# Changing a nanobody one residue at a time against a DUF306 protein

The target was a DUF306 domain-containing protein from Flavobacteriales.

Target sequence: MKKLITLWLCIACISVWGQSDESDQLDYGFNGIWNSGNVSLDSLHTCLEVKNGTLASFKMILMLNNGAKVLQFNEAGKCFSDKALEALKTCSEGTQVMFSEVMQVQDNGGRSKVKGKSYIVVQ

Starting nanobody (numbered sequentially, not by an antibody scheme): QVQLVESGGGLVQAGGSLRLSCTASGYTDSFSIMAWYRQAPGKERELVAAITRDGYTVYADSVKGRFTISRDNTKNTVSLQMDSLKPEDTAVYYCNAIRFDPRTGEADHFWGQGTQVTVSS

Here is the predicted structure of the unmutated complex.
């Protein structure tokens, strides 16, 4: 029993499981939508959804009035400031919301960039 | 003083291609956002495509899959590759660049003079 378990663990499980496609790459969602695309702001979430890590900061850019008015919010952590939430509540259909300079916390305490995303507000 | 200079507009047959280019001068840093807008006669100016400093892109639904925006941050240049052009793409196309004051967050917009794109049927 002991030799069989040891042989099995040495040959198969440890190296295969350590090599899996599991990414340490942080992912995040906006108002329940994880991929860039259309988003409804009904029942606005106060924070980005985050998995596989900790979000250190992000920039949100609102392109209002077909880009005639552009607002930027520099946010700490994963949650929106009150000013950002107020701006989001006033977005009309067709507003583009961009997330850029999204930074995750690294194991060494530093920060690294995460891929940006963009959304179009729909009803 | 920041100036944006556009090039590459013109007359093209439907189904054809054009490449617009825009270079900003008078600014040594990279812009937060560079973009292309268009305005057809009798219509409001609309966003066509935008690209962030870190390379993330946004497209209007009407051009997605046909147009490609790209930028070169070292030259402060933004380009728009326009393929499979349609008569409804006829408009004046404007280059736009945006910087944000890091202390106040206020946006400065810079605009080119516009370049005419005409797509004949």
């Amino acid at each position: 029993m002991k030799k069989l378990i040891t042989l099995w663990l040495c040959i198969a499980c440890i190296s295969v499981w350590g090599q899996s496609d599991e990414s340490d790459q942080l992912d995040y969602g906006f108002n329940g939508i994880w991929n860039s695309g259309n988003v409804s702001l009904d029942s606005l979430h106060t924070c980005l959804e985050v998995k596989n890590g900790t979000l250190a900061s992000f920039k949100m850019i609102l392109m209002l009035n077909n880009g005639a008015k552009v607002l930027q919010f520099n946010e700490a952590g994963k949650c929106f400031s009150d000013k950002a939430l107020e701006a989001l509540k006033t977005c009309s259909e067709g507003t583009q919301v961009m997330f850029s300079e999204v930074m995750q916390v690294q194991d060494n305490g530093g920060r690294s960039k995460v891929k940006g995303k963009s959304y179009i507000v729909v009803q | 003083q920041v100036q944006l200079v556009e090039s590459g507009g013109g007359l093209v047959q439907a189904g054809g291609s054009l490449r617009l280019s825009c270079t900003a001068s008078g600014y040594t840093d990279s812009f937060s956002i560079m973009a292309w807008y268009r305005q057809a006669p009798g219509k409001e100016r609309e966003l066509v495509a935008a690209i962030t400093r870190d390379g993330y892109t946004v497209y209007a639904d009407s051009v997605k899959g046909r147009f490609t925006i790209s930028r070169d941050n070292t030259k402060n240049t933004v380009s728009l590759q326009m393929d499979s052009l349609k008569p409804e793409d006829t408009a004046v196309y404007y280059c736009n660049a945006i910087r944000f004051d890091p202390r106040t967050g206020e946006a400065d917009h810079f605009w080119g003079q516009g370049t005419q794109v005409t797509v004949s049927s």

All structures and effects on binding here were computer predictions, not measurements.

## Trial 1: Isoleucine in place of Phe100

The binder's Phe100, in the CDR3 loop, rested against the target's Val70 and Gln72. Owing to isoleucine, the predicted complex weakened, and the starting design stayed. The variant could not be placed reliably, perhaps because a branched chain covered this strand less well than a flat ring.

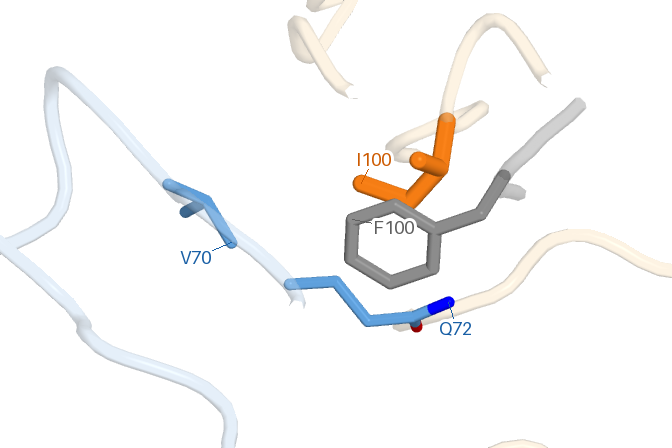
Isoleucine (orange) in place of Phe100 (gray), with the target's Val70 and Gln72 (blue). Only one of the repeated predictions is pictured each time, with dashes for its possible hydrogen bonds; only those that persist from model to model count as bonds in the text.

## Trial 2: Asparagine in place of Thr57

Thr57, in CDR2, had no consistent contact with the target. Carrying asparagine, the modelled complex appeared about as stable as before, and the change was dropped. The new amide only grazed the target's Ser118, probably too lightly to matter.

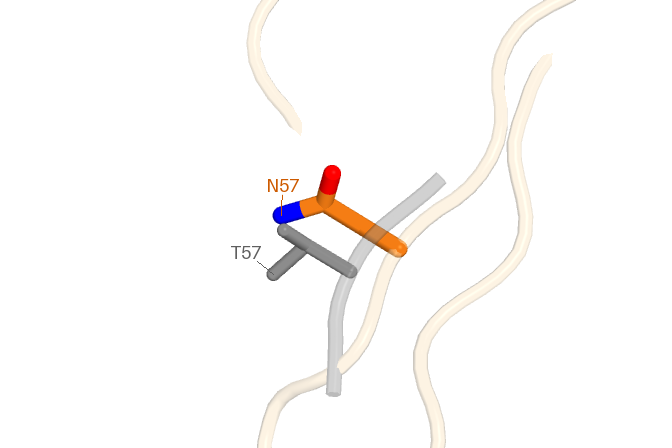
Asparagine in place of Thr57, with no target residue close enough to draw.

## Trial 3: Tryptophan in place of Tyr56

Tyr56, in CDR2, lay along the target's Gly116, Lys117 and Ser118, hydrogen-bonding to Ser36 and the Ser118 backbone. Tryptophan was predicted to leave binding roughly unchanged and was not kept. It met the target's Lys115 and Gly116 but lost those hydrogen bonds. New contacts from the binder's Thr52 and Tyr59 may have compensated.

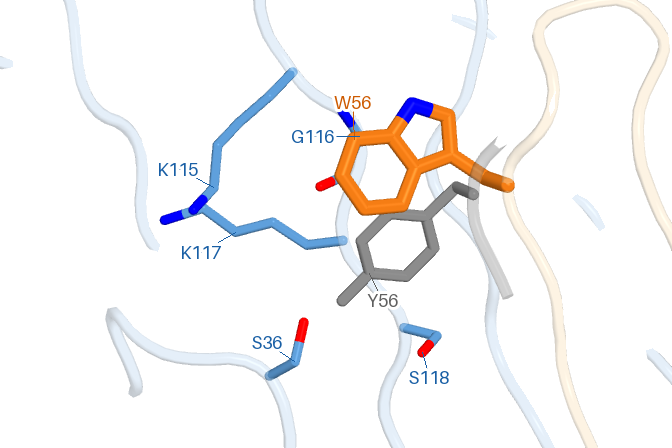
Tryptophan in place of Tyr56, with the target's Ser36 and Lys115 through Ser118.

## Trial 4: Leucine in place of Arg99

Arg99, in CDR3, made no lasting target contact. The leucine variant's predicted interaction gained strength, making it the best design so far.

Leucine did not engage the target either, so the effect was probably indirect. Backbone hydrogen bonds appeared from the binder's Leu47 and Tyr59 to the target's Asn66 and Gln96, respectively, while the binder's His109 left the target's Val70.

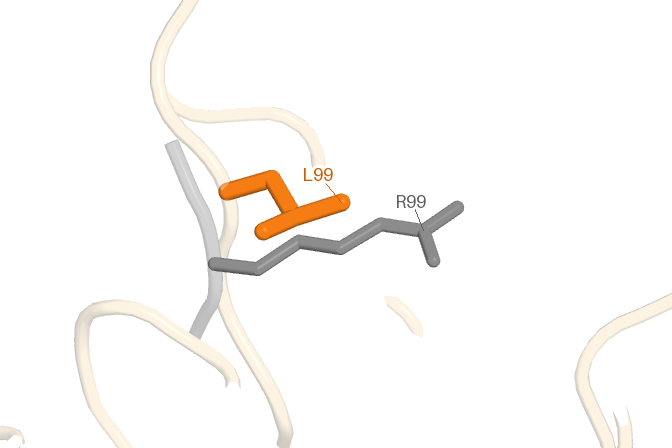
Leucine in place of Arg99, with no target residue near enough to show.

## Trial 5: Aspartate in place of Ser32

Ser32, in CDR1, had no regular partner on the target. Introducing aspartate kept predicted affinity about level, so serine stayed. Aspartate only brushed the target's Lys59 and Gln72, forming no salt bridge. Elsewhere, the binder's Phe100 reached the target's Ile61, but its Arg53 lost a salt bridge to the target's Glu101.

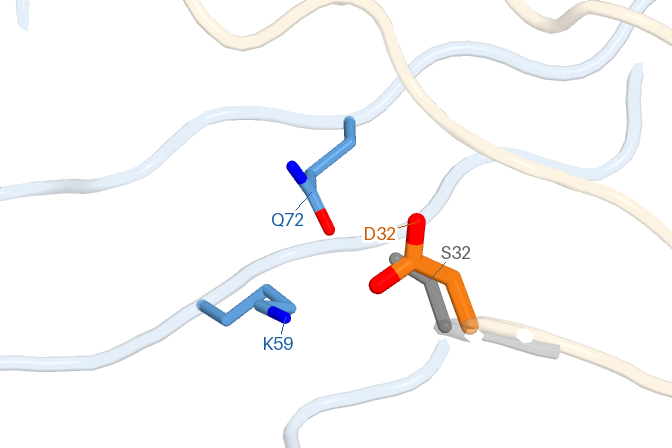
Aspartate in place of Ser32, with the target's Lys59 and Gln72.

## Trial 6: Methionine in place of Gly105

Gly105, in CDR3, shared a backbone hydrogen bond with the target's Gln72. The methionine variant was predicted to be affinity-lowering and was set aside. It kept that bond and added contacts with the target's Gln72, Phe73 and Lys83, so contacts did not explain the decline. The loop may have needed glycine's backbone freedom.

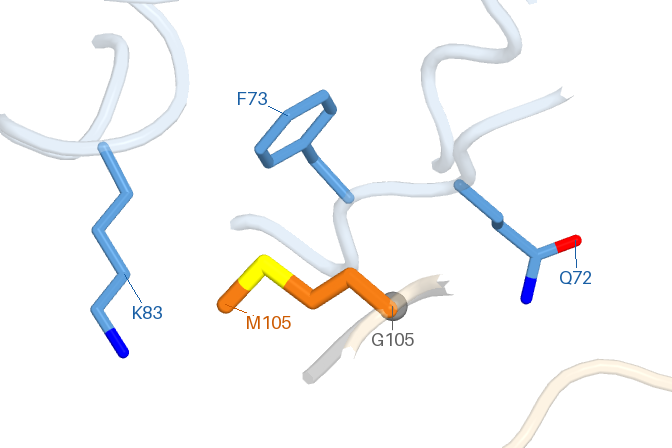
Methionine in place of Gly105, with the target's Gln72, Phe73 and Lys83.

## Trial 7: Methionine in place of Phe100

The binder's Phe100 now covered the target's Val70, Leu71 and Gln72. Owing to methionine, the predicted complex weakened sharply, and phenylalanine stayed. No dependable binding position emerged. Methionine, like isoleucine, is hydrophobic, so the ring's shape and rigidity probably mattered too.

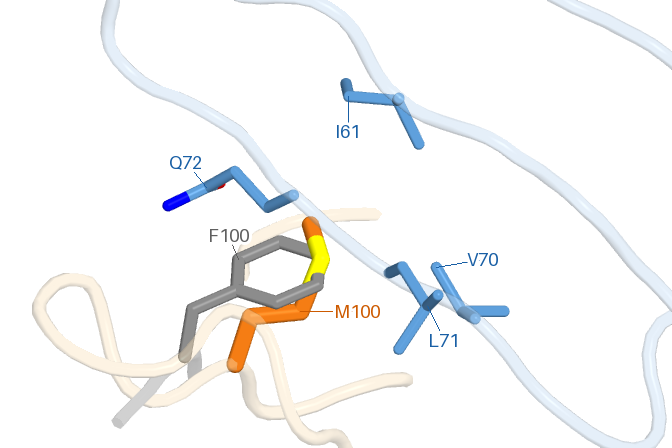
Methionine in place of Phe100, with the target's Ile61, Val70, Leu71 and Gln72.

## Trial 8: Alanine in place of Val58

Val58, in CDR2, touched the target's Gln96 and Met98. Carrying alanine, the modelled complex appeared more stable, and this became the best design so far, with Leu99 retained.

Alanine kept both contacts, while the binder's Ala50, Phe100 and His109 reached the target's Met63, Ile61 and Val70, respectively. A smaller side chain may have let the surfaces settle closer.

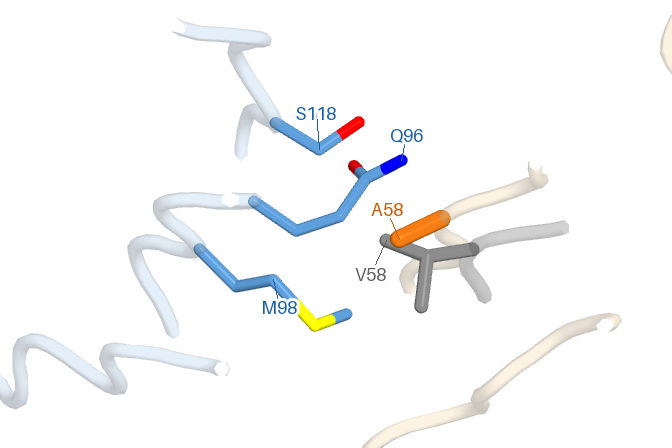
Alanine in place of Val58, with the target's Gln96, Met98 and Ser118.

## Trial 9: Isoleucine in place of Phe100, with Leu99 and Ala58

The binder's Phe100 now spanned the target's Ile61, Val70, Leu71 and Gln72. Against the best design so far, isoleucine was predicted to make a far poorer binder and was discarded. Its placement was again uncertain, suggesting that the retained changes had not eased the dependence on the ring.

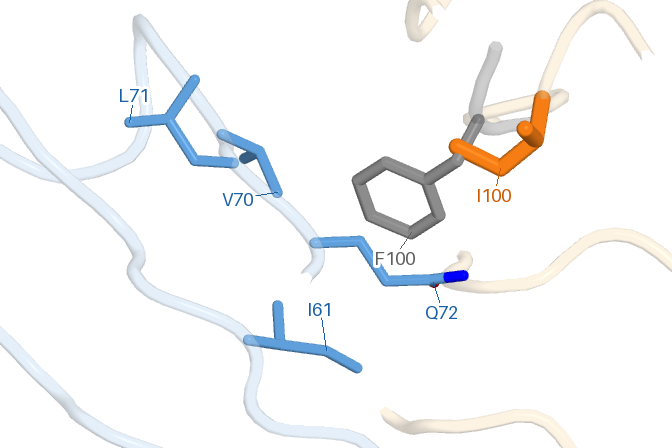
Isoleucine in place of Phe100, with the target's Ile61, Val70, Leu71 and Gln72.

## Trial 10: Isoleucine in place of Ala50

Ala50, in CDR2, sat against the target's Met63. The isoleucine variant's predicted interaction lost considerable strength, so alanine stayed.

Isoleucine reached both Met63 and Met98 on the target, but neighboring contacts shifted, and the backbone bond between the binder's Leu47 and the target's Asn66 disappeared. The added bulk probably propped the surfaces apart.

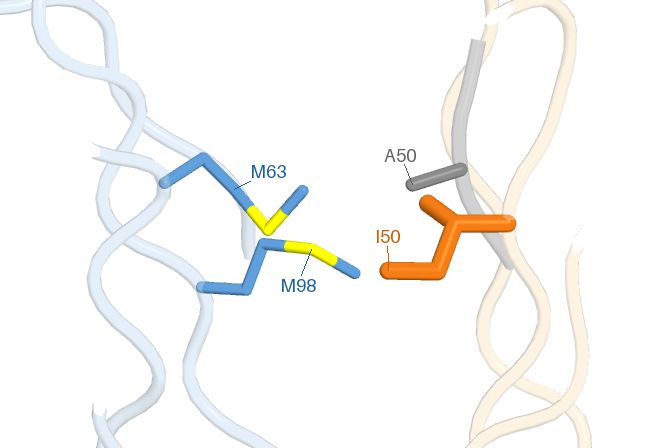
Isoleucine in place of Ala50, with the target's Met63 and Met98.

## Trial 11: Lysine in place of Tyr56

The binder's Tyr56 now leaned on the target's Lys115 and Gly116, hydrogen-bonding to the latter's backbone. Introducing lysine lowered predicted affinity, and the change was dropped. Lysine kept the bond and touched the target's Gly116 and Lys117. Its positive charge may have been unwelcome along this lysine-rich stretch.

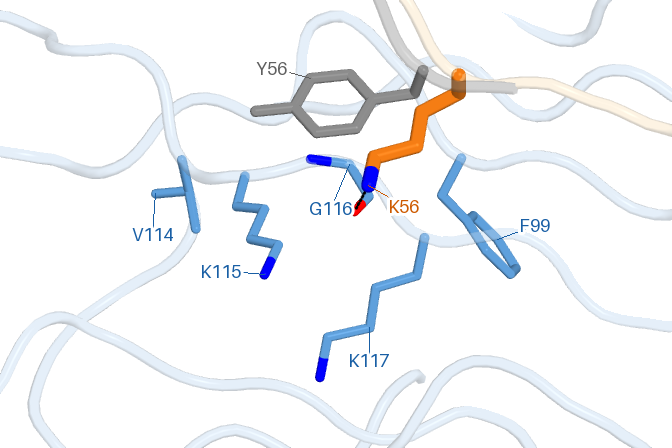
Lysine in place of Tyr56, with the target's Phe99 and Val114 through Lys117.

## Trial 12: Alanine in place of Asp54

Asp54, in CDR2, contacted the target's Ser100 and hydrogen-bonded to the backbone of its Glu101. The alanine variant was predicted to be strongly affinity-lowering and was not kept. It could not be positioned with confidence, plausibly because removing the carboxylate removed a polar anchor.

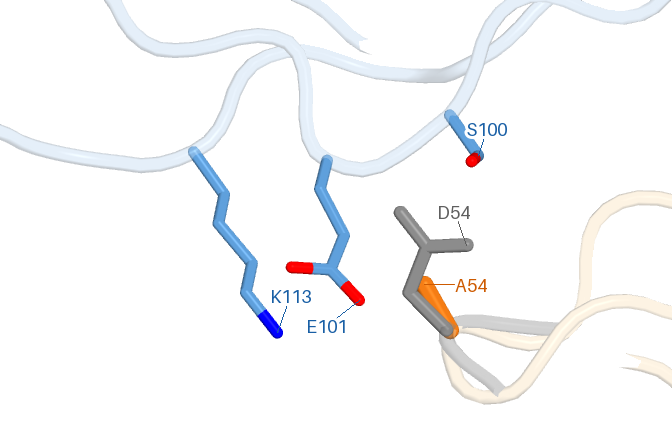
Alanine in place of Asp54, overlaid on the earlier design's pose, with the target's Ser100, Glu101 and Lys113.

## Trial 13: Threonine in place of Tyr56

The binder's Tyr56 still met the target's Lys115 and Gly116, with a hydrogen bond to the Gly116 backbone. Owing to threonine, the predicted complex strengthened greatly. Thr56 joined Leu99 and Ala58 in the best design so far.

Threonine nestled against the target's Met98, Gly116 and Lys117 and hydrogen-bonded to its Phe99 backbone. The binder's Ala50 and Asp54 reached the target's Met98 and Lys113, respectively, though some contacts went, including the salt bridge from the binder's Arg53. A short, uncharged side chain with a hydroxyl apparently fitted where tyrosine, tryptophan and lysine were too long.

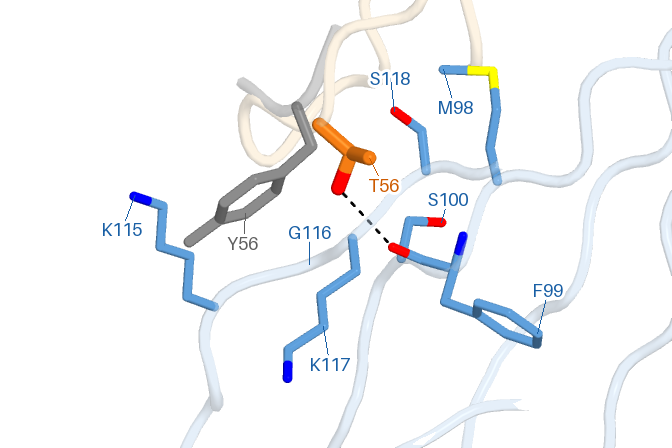
Threonine in place of Tyr56, with the target's Met98 through Ser100 and Lys115 through Ser118.

## Trial 14: Asparagine in place of Ile98

Ile98, in CDR3, pressed against the target's Val70. Carrying asparagine, the modelled complex appeared about as stable as the best design so far, which stood. Asparagine hardly reached Val70, but the binder's Glu106 gained contacts with the target's Lys69 and Leu71, possibly offsetting the loss.

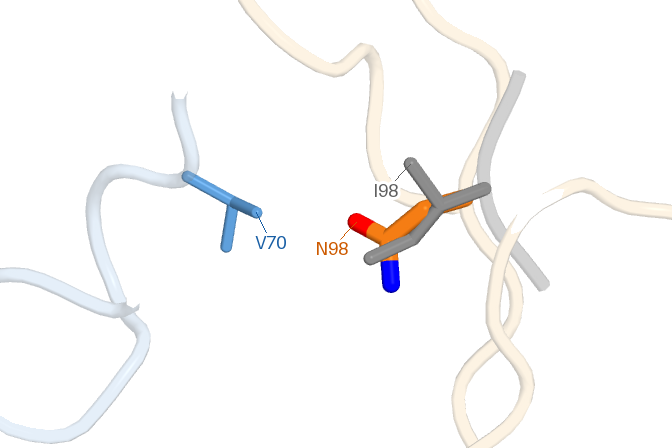
Asparagine in place of Ile98, with the target's Val70.

## Trial 15: Arginine in place of Asp54

The binder's Asp54 now touched the target's Ser100 and Lys113. It bonded to the target's Glu101 backbone while lying near that residue's negative charge. Arginine was predicted to make a much poorer binder and was discarded. It touched Glu101 but lost the hydrogen bond and brought positive charge near Lys113, both likely costs.

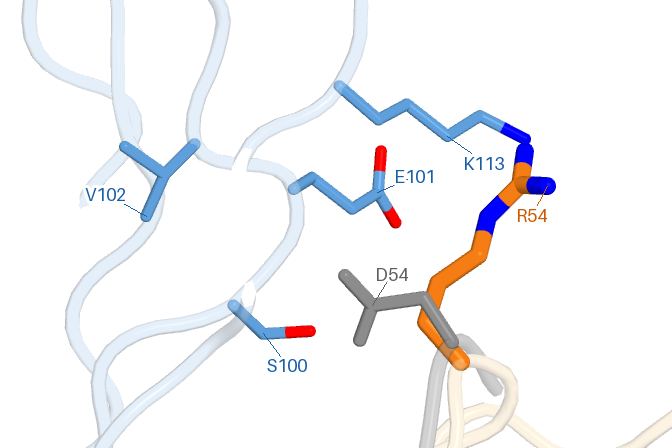
Arginine in place of Asp54, with the target's Ser100, Glu101, Val102 and Lys113.

## Trial 16: Asparagine in place of Asp54

The binder's Asp54 held the same contacts with the target's Ser100, Glu101 and Lys113. The asparagine variant's predicted interaction lost much of its strength, so aspartate stayed.

Although similar in size, asparagine only skimmed Ser100 and Glu101, without the hydrogen bond. Together with alanine and arginine, this pointed to the carboxylate itself, a strong hydrogen-bond acceptor, as the important feature.

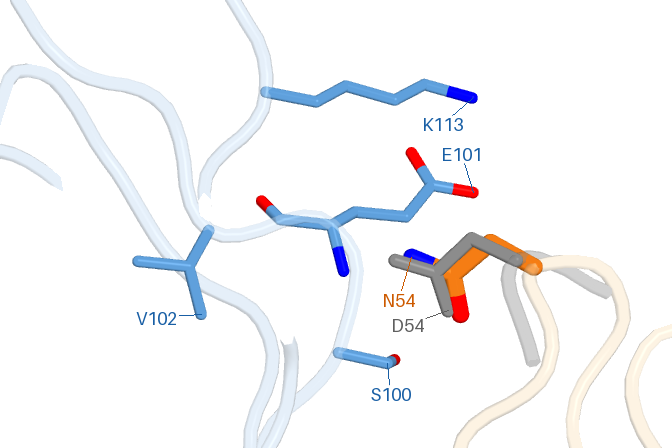
Asparagine in place of Asp54, with the target's Ser100, Glu101, Val102 and Lys113.

## Trial 17: Tyrosine in place of Thr52

Thr52, in CDR2, rested against the target's Ser100. Introducing tyrosine left predicted affinity about the same, and threonine stayed. The ring touched the target's Ile61, Ser100 and Glu101 and hydrogen-bonded to its Gln72. However, the binder's Ala50 and Asp54 lost the target's Met98 and Lys113, respectively, perhaps cancelling the gains.

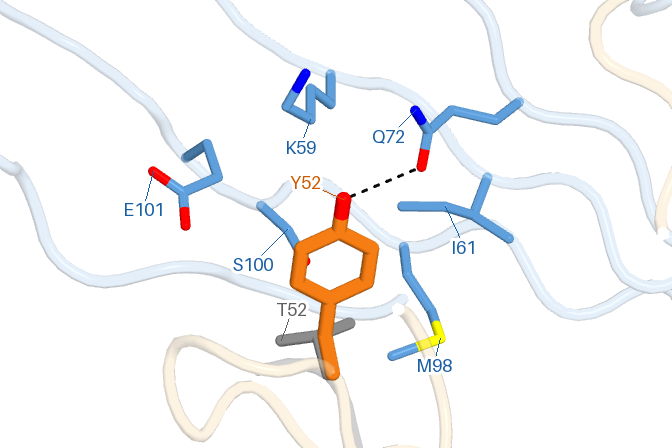
Tyrosine in place of Thr52, with the target's Lys59, Ile61, Gln72, Met98, Ser100 and Glu101.

## Trial 18: Glycine in place of Ala107

Ala107, in CDR3, touched the target's Val70. The glycine variant was predicted to be roughly affinity-preserving and was not adopted. Glycine made a backbone hydrogen bond with Val70 instead, and the binder's Glu106 and His109 found new partners, in what seemed an even trade.

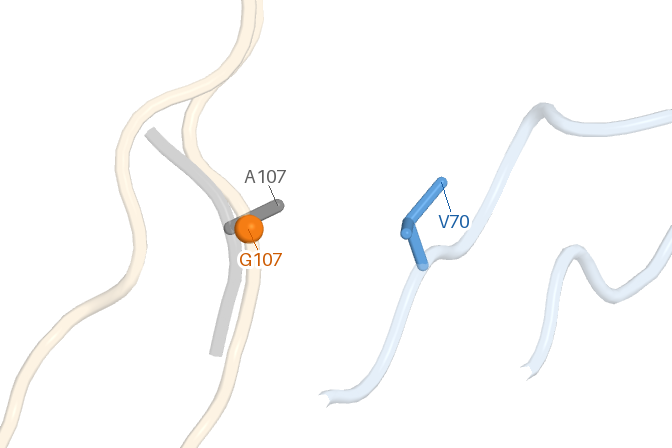
Glycine in place of Ala107, with the target's Val70.

## What this target wants from a binder

The best design overall came from trial 13, carrying threonine in place of Tyr56, alanine in place of Val58 and leucine in place of Arg99. It was predicted to bind far better than the start, with a confidently modelled interface.

Final sequence: QVQLVESGGGLVQAGGSLRLSCTASGYTDSFSIMAWYRQAPGKERELVAAITRDGTTAYADSVKGRFTISRDNTKNTVSLQMDSLKPEDTAVYYCNAILFDPRTGEADHFWGQGTQVTVSS

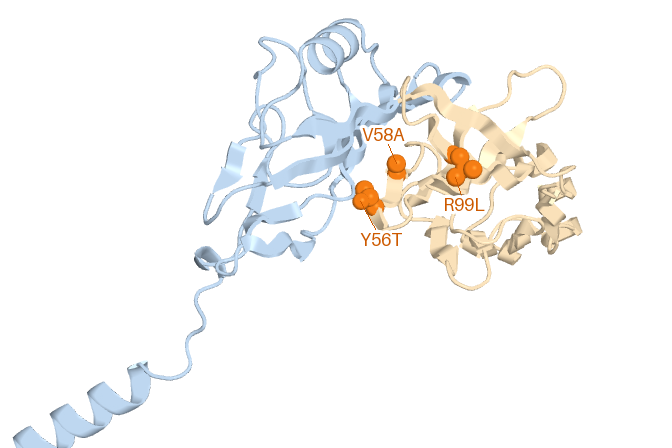
The final complex, with the target pale blue, the binder pale orange and the changed side chains as orange spheres.

The predictions favored two anchors on the binder. One was the aromatic ring of Phe100, over the target's Ile61 and Val70 through Gln72. The other was the carboxylate of Asp54, bonded to the target's Glu101 backbone near its Lys113.

Around the target's Met63 and Met98, they favored small binder side chains: alanine at 50 and 58, and threonine at 56, where it could bond to the target's Phe99 backbone. They also preferred the binder's Gly105, whose backbone paired with the target's Gln72, and leucine over arginine at binder position 99. Binder positions 32, 52, 57, 98 and 107 each tolerated the one change tried, without clear gain.

The predictions argued against replacing either anchor, adding bulk at binder positions 50 or 105, or putting positive charge at 54 or 56, near the target's lysines. Extra contacts alone did not reliably improve predicted binding.